Editing a minibinder against a PPC domain-containing protein

The surface covered by this binder was a largely acidic patch on a PPC domain-containing protein from Desulfovibrionaceae, where strands, loops and a helix came together and arginines lay among the carboxylates. All structures here were computed, and every change in binding is a model's prediction rather than an observation.

Target sequence: MIVSEGRLGRVFVLRLGDGDRLPDAIEDFARTRGVEAALVAALGGLENGRLVTGPEDGRTMPPTAMLTAIDAVHEAAAVGTLFPGPDGTPRLHMHAALGRKGETKTGCVRPGLDVWKIFEVVVIEITGTDLARAKDPETGFELLGRKHG

Starting binder, 66 residues: LSKTATPEQLAKMFDMVADAMAKGKGYMETIDLVIEEFKDELEQSTIKRQANRIRDVLEELEEANQ

Co-folded model of the target and the binder:
């Protein structure tokens, strides 16, 4: 277990518009406003992209990601964490549940999704943590860990 | 402003996005370039959606050729 105690910083409420892209729009906002770490909660419409829906085989390292096409409008609820990536820029790790016709697909938005009409986003800044994401050689994932600096 | 790109507009948009990606430009810089070019012809959401589709296609083609 890795623990880093921080404090609440600024709170931002964003409304993303039609055709805005996830995760890019939130990462760019964070970079522009100097938000290094945050909890992100969001909801709205998403479409037109791909969702990472898990590893193909959890015993193979590095695992191969399964990608699910999102070809139609979905009702979405999402939660993510924002921390500095390996290059020091804000990196959003966000999972979304995408509902359509009574079914739900859940996974990581990293491959990209379009906002359909509106996506409401709350960014709760975290200050004073010593955490960042670094590529793990075994998994190939950008794992959250201590900066050591 | 139009909600639908013409074939000529799509061809130019494709060339702009492909060039930006080849030069290593980030997503937001690429979108801003395309918006500036087409802002007097197309609705902004049309520009964004079409540019997003072009980027997705180019990334998928690159993946397929590796």
């Amino acid at each position: 277990m890795i623990v880093s105690e921080g404090r609440l910083g600024r709170v931002f409420v964003l409304r993303l518009g039609d055709g805005d892209r996830l995760p890019d729009a939130i990462e760019d906002f964070a970079r522009t406003r100097g938000v290094e770490a945050a909890l992100v909660a969001a909801l709205g419409g998403l479409e037109n992209g791909r969702l990472v829906t898990g590893p193909e085989d959890g015993r193979t390292m590095p695992p191969t990601a399964m990608l699910t096409a999102i070809d139609a409008v979905h009702e979405a609820a999402a939660v993510g964490t924002l921390f500095p990536g390996p290059d020091g820029t804000p990196r959003l790790h966000m999972h979304a549940a995408l509902g359509r016709k009574g079914e739900t697909k859940t996974g990581c938005v990293r491959p990209g999704l379009d906002v359909w009409k509106i996506f409401e986003v709350v960014v709760i800044e975290i200050t004073g943590t010593d955490l960042a994401r670094a590529k793990d050689p075994e998994t190939g994932f950008e794992l959250l860990g201590r900066k050591h600096g | 402003l139009s909600k639908t790109a013409t074939p000529e507009q799509l061809a130019k948009m494709f060339d702009m996005v492909a060039d930006a990606m080849a030069k290593g430009k980030g997503y937001m810089e690429t979108i801003d370039l395309v918006i500036e070019e087409f802002k007097d012809e197309l609705e902004q959401s049309t520009i964004k959606r079409q540019a997003n589709r072009i980027r997705d296609v180019l990334e998928e083609l690159e993946e397929a050729n590796q």

Initially, the binder's second helix set Y27 against target R21 and D24, and M28 against target D28. On its third helix, S45 touched target D18, K48 lay against target G19, and N52 hydrogen-bonded to target G19 and D114. That helix also made salt bridges: K48 to target D20, R49 to target D18 and E47, D56 to target R21, and E63 to target R50. Each edit was made to the running best binder, beginning with this design.

1. Y27R was predicted to bind worse than the starting design. The arginine still rested on target R21 and D24, as the tyrosine had, but brought a positive charge close to that of R21. Binder M28 gained contact with target D24, while binder N52 lost its hold on target D114. Repulsion and loss of the ring may both have contributed.

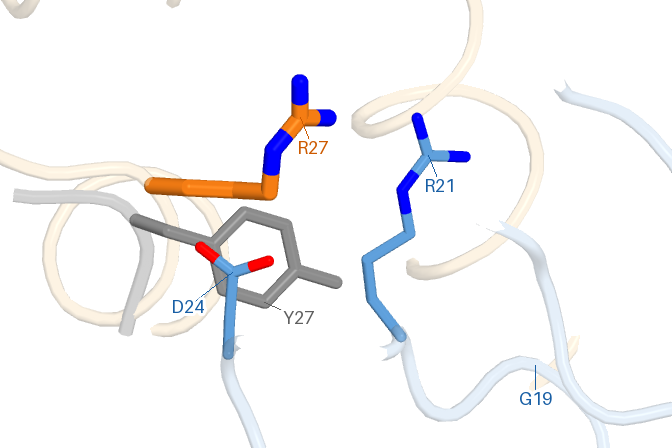
Y27R, with the old side chain in gray, the new one in orange, and target G19, R21 and D24 in blue. Only one of the repeated predictions is pictured each time, with dashes for its possible hydrogen bonds; the description keeps to bonds found in a majority of the models.

2. Y27G scored below the running best. Glycine gave up the packing on target R21 and only grazed target D24. Binder M28 and R55 picked up contacts with that aspartate, apparently too little to replace the ring. Glycine also tends to destabilize helices.

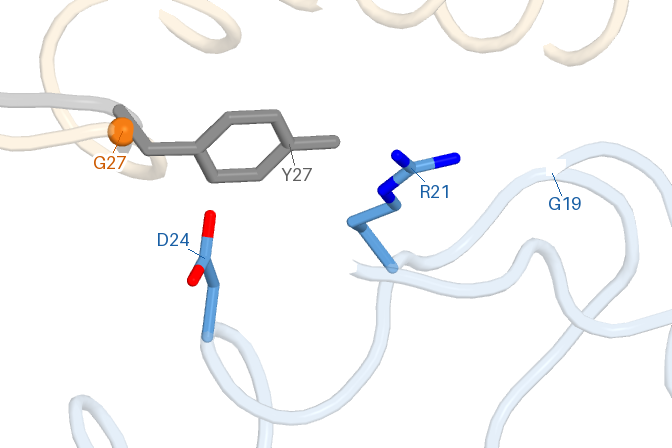
Y27G beside target G19, R21 and D24.

3. K48P was predicted to be very harmful. Proline stayed against target G19 but lost the salt bridge to target D20, and the binder shifted, shedding contacts at S45, N52 and E63. Proline lacks both the charge and the backbone NH used in helical hydrogen bonding, so either could have mattered.

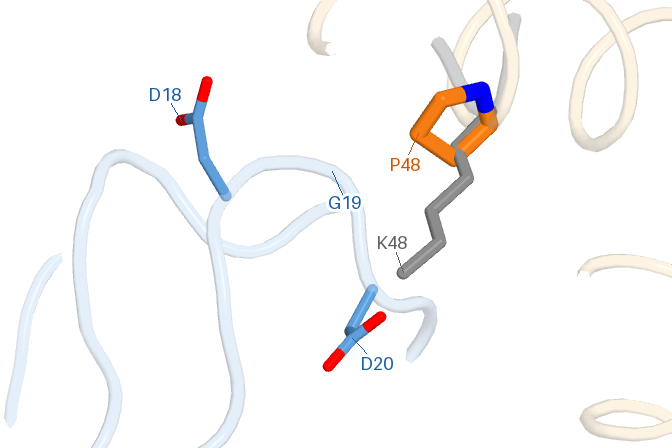
K48P with target D18, G19 and D20.

4. Y27A was inferior by the score. Alanine kept contact with target D24, which binder M28 now also touched, but no longer reached target R21. Since alanine suits helices well, the missing ring seemed a likelier cause than a loosened backbone.

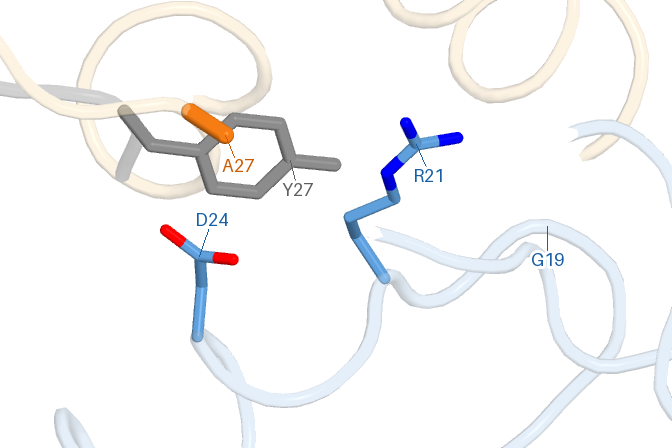
Y27A near target G19, R21 and D24.

5. N52Y scored far below the running best. The asparagine had hydrogen-bonded to the backbone of target G19 and to target D114 while lying against target R21. The variant could not be placed reliably, so its contacts were unknown, but a bulky ring probably did not fit this small polar site.

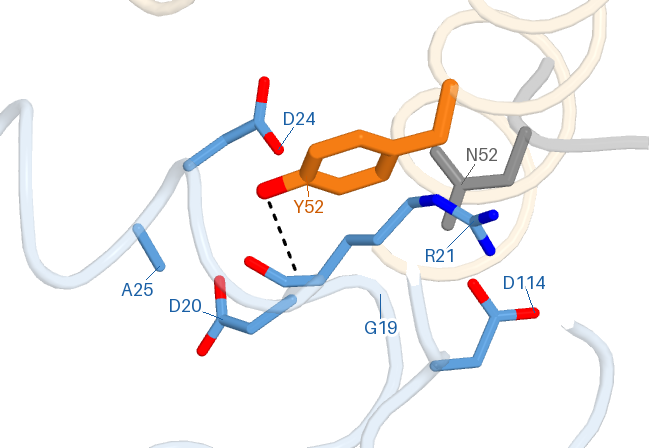
N52Y among target residues including G19, R21 and D114.

6. With K48H, the design was predicted to bind much worse, and no trustworthy arrangement of the complex emerged. Histidine is shorter than lysine and mostly uncharged at neutral pH, so it plausibly could not replace the salt bridge to target D20.

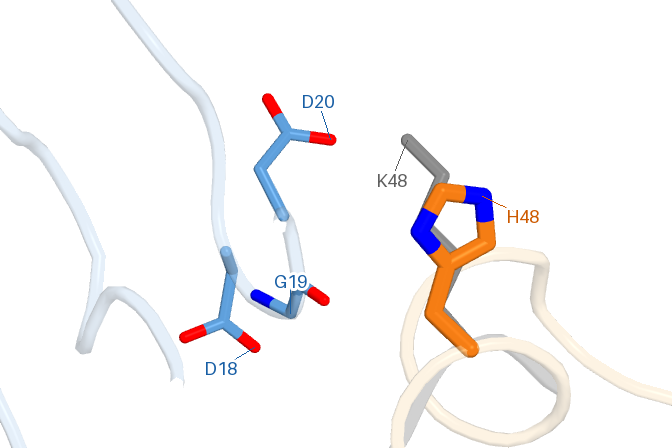
K48H alongside target D18, G19 and D20.

7. D56Q was predicted to be harmless but no improvement, and was not kept. The salt bridge to target R21 became a hydrogen bond. Binder Y27 and M28 gained contacts, while N52 lost its packing on target D114 and E63 its bridge to target R50. A negative charge at binder position 56 appeared dispensable.

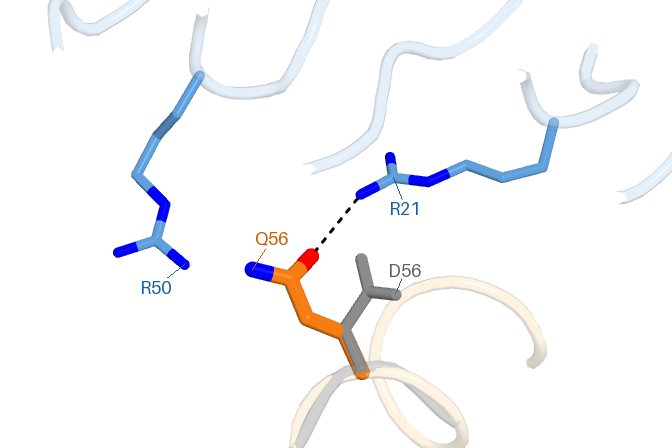
D56Q with target R21 and R50, the old binder laid onto the new pose.

8. N52Q was far inferior by the score, and left the binder's placement uncertain. Glutamine carries the same amide as asparagine, one methylene farther out. This suggested that the hydrogen bonds to target G19 and D114 depended on exact reach as well as the chemical group.

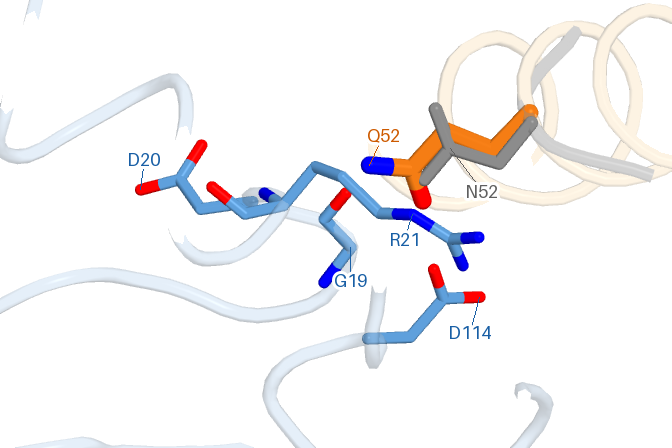
N52Q laid onto the earlier design's pose, with target G19, D20, R21 and D114.

9. R49N was predicted to be strongly harmful. Arginine had formed salt bridges with target D18 and E47, whereas asparagine merely brushed target D18, G19 and D114. This acidic spot seemed to call for a long, positively charged side chain.

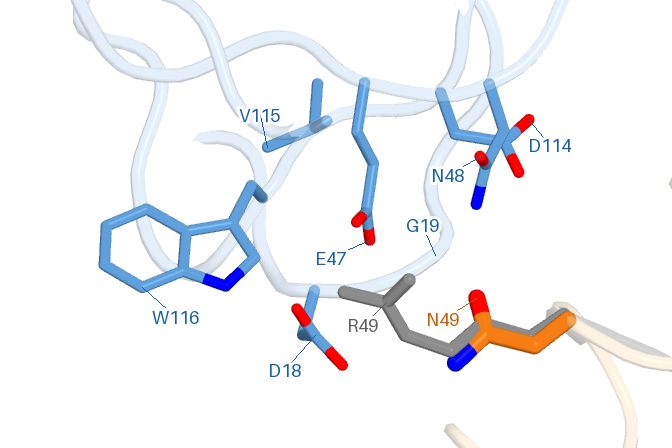
R49N amid target residues including D18, G19, E47 and D114.

10. K48T scored far below the running best, still the starting design. Threonine only skimmed target D18 and G19, although binder R49 gained contact with the latter. Proline, histidine and threonine all lacked lysine's long, charged arm, pointing to the bridge with target D20 as the likely common loss.

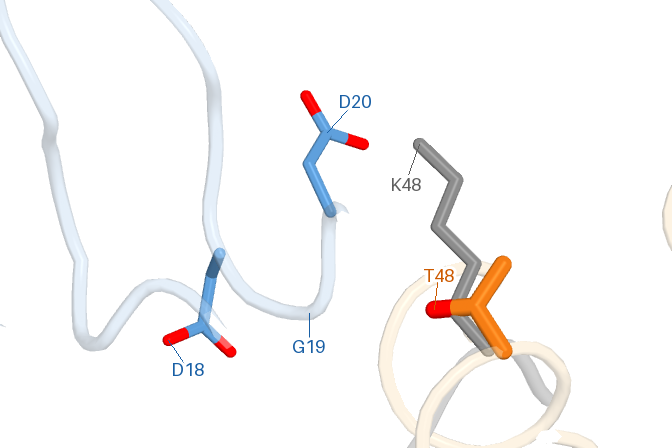
K48T next to target D18, G19 and D20.

11. R55I was predicted to be helpful and became the running best. The arginine, on the binder's third helix, had made no persistent target contact, whereas isoleucine settled against target R21. Binder Y27 gained a hydrogen bond to the backbone of target R21, and both Y27 and M28 reached target A25, though S45, N52 and E63 each gave up contact elsewhere. A nonpolar neighbor probably suited target R21 better than another positive charge, since arginine offers a hydrocarbon stem for packing.

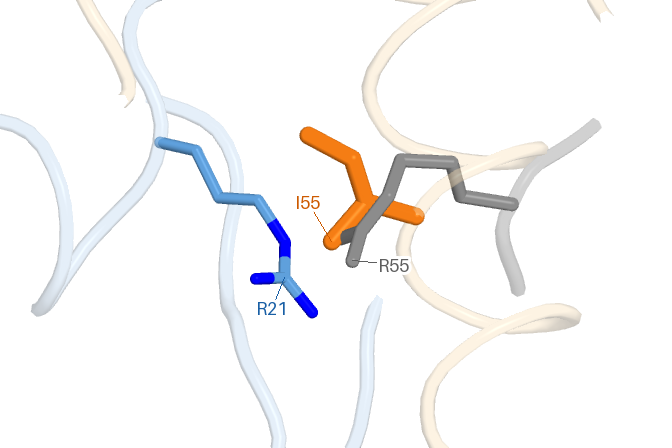
R55I and target R21.

12. M28F, added to R55I, was superior by the score and was carried forward. Like the methionine, phenylalanine lay against target A25 and D28, with a backbone hydrogen bond to the latter. The unchanged contacts did not explain the gain, though a rigid ring may have covered the target helix more snugly.

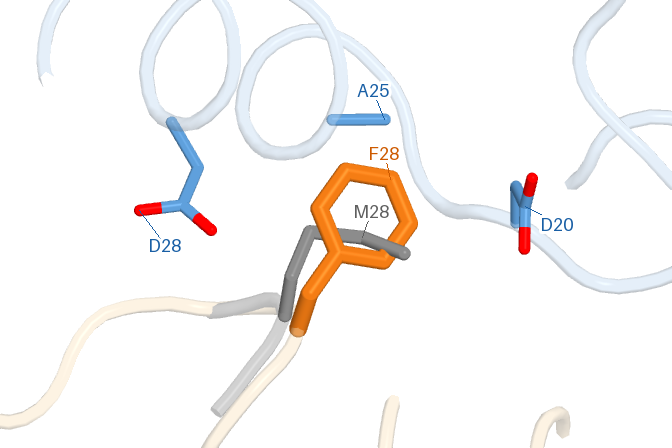
M28F with target D20, A25 and D28.

13. E60L scored about level with the running best, now R55I+M28F, and was set aside. On the binder's third helix, a salt bridge to target R50 gave way to packing against the same residue. The two kinds of contact seemed roughly interchangeable here.

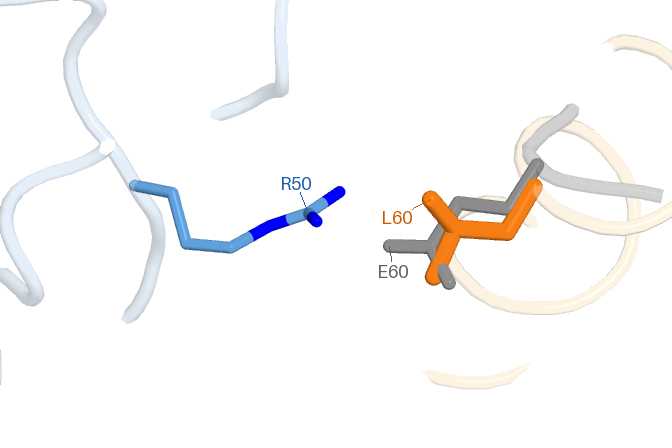
E60L beside target R50.

14. The N52D variant was predicted to bind far worse, with no dependable position on the target. Aspartate matches asparagine in size, but its charged side chain cannot donate hydrogen bonds and would have faced the negative target D114. Together with the tyrosine and glutamine results, this implied a need for both asparagine's length and its amide.

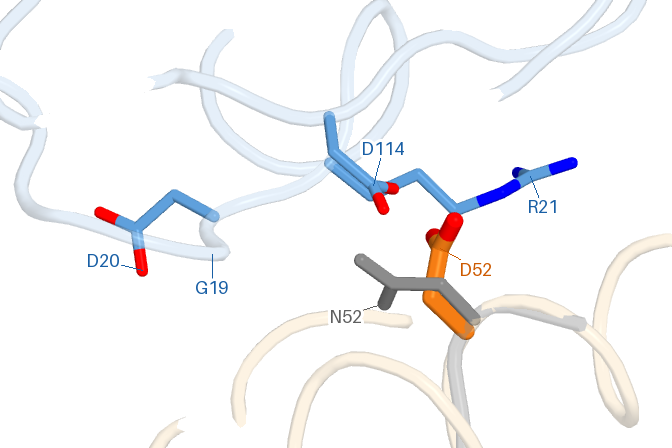
N52D laid onto the earlier design's pose, near target G19, D20, R21 and D114.

15. Y27Q was predicted to be very harmful. By now the tyrosine lay across target R21, D24, A25 and D28 and hydrogen-bonded to the R21 backbone. With glutamine, the complex could not be modelled with confidence. A flexible polar chain presumably could not stand in for that broad ring.

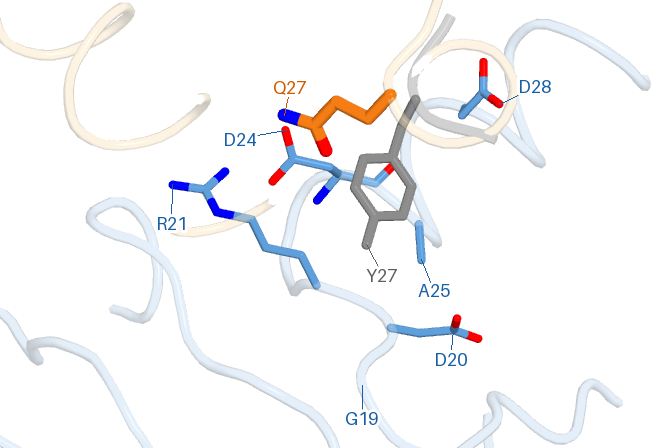
Y27Q laid onto the earlier design's pose, with target residues including R21, D24, A25 and D28.

16. E59W made little difference by the score and was not retained. The glutamate, on the binder's third helix, had bridged to target R21 while sitting near the like charge of target D24. Tryptophan made only glancing contact with either, so losing an attraction and a repulsion together may have cancelled out.

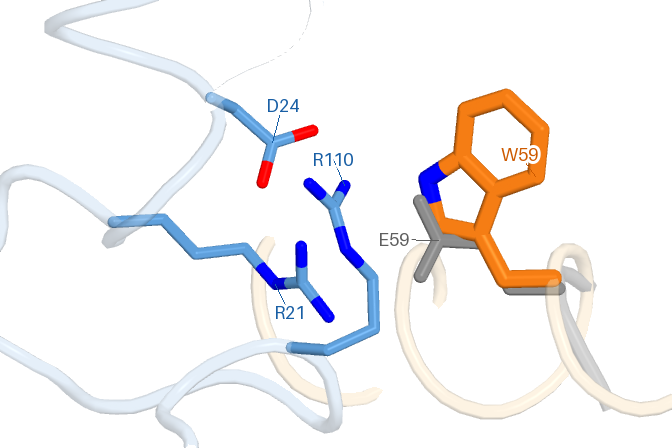
E59W near target R21, D24 and R110.

17. R53E scored below the running best. This third-helix arginine had formed a salt bridge with target D114 despite lying close to target R21, and glutamate found no lasting contact. Reversing the charge probably cost more at the aspartate than it relieved at the target's arginine.

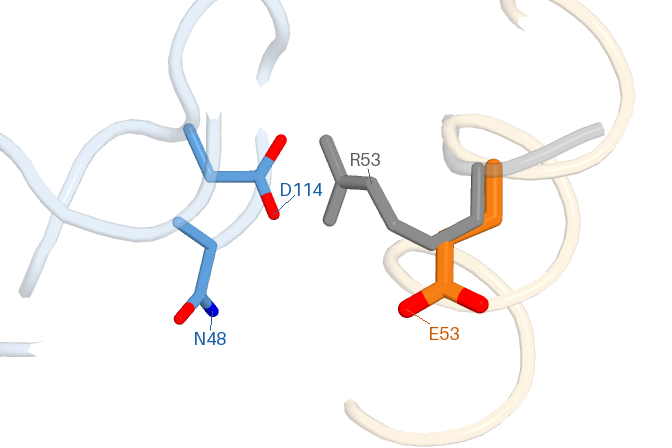
R53E with target N48 and D114.

18. Y27W was predicted to bind worse. Tryptophan covered target D20, R21, D24 and A25 and made a backbone hydrogen bond to target D28, but lost tyrosine's packing on that residue and its hydrogen bond to the backbone of target R21. Aromatic bulk alone was apparently not enough.

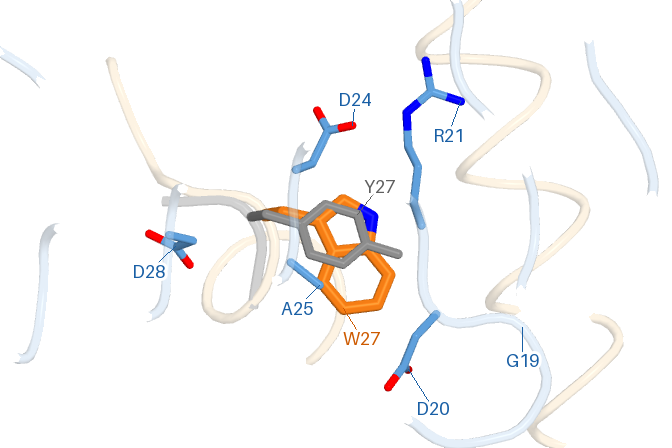
Y27W among target residues including D20, R21, D24, A25 and D28.

19. D56S scored above the running best and replaced it. Serine exchanged the salt bridge to target R21 for a hydrogen bond. Glutamine had made the same exchange without benefit, so that alone did not explain the gain. Serine's smaller size may have helped, but it was also tested with R55I+M28F present, which glutamine was not.

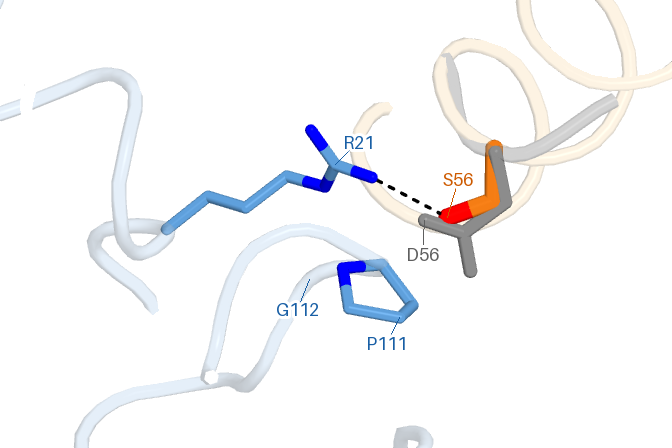
D56S with target R21, P111 and G112.

The overall best design was R55I+M28F+D56S. It was predicted to bind far better than the start, and its interface was modelled with confidence.

Final sequence: LSKTATPEQLAKMFDMVADAMAKGKGYFETIDLVIEEFKDELEQSTIKRQANRIISVLEELEEANQ

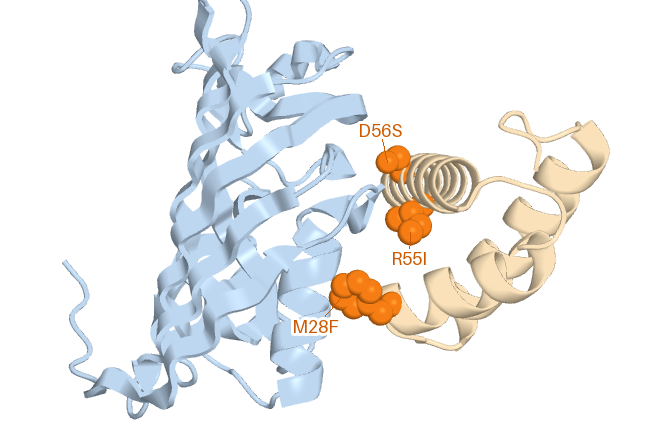
The whole final complex, with the target in pale blue, the binder in pale orange, and the side chains changed by R55I+M28F+D56S as orange spheres.

The predictions favored a polar core on the binder's third helix: lysine at 48 for target D20, arginine at 49 for target D18 and E47, and asparagine at 52 for target G19 and D114. On the second helix, they favored tyrosine at 27, combining broad packing with a hydrogen bond to the target backbone, and phenylalanine at 28 against target A25 and D28. Around target R21, they preferred nonpolar isoleucine at binder position 55 and small, neutral serine at 56, while the salt bridges from binder positions 59 and 60 were each replaceable. The binder changes they disfavored were removing the long positive side chains at 48 or 49, altering the size or charge of N52, replacing Y27 even with a larger ring, and making position 53 acidic.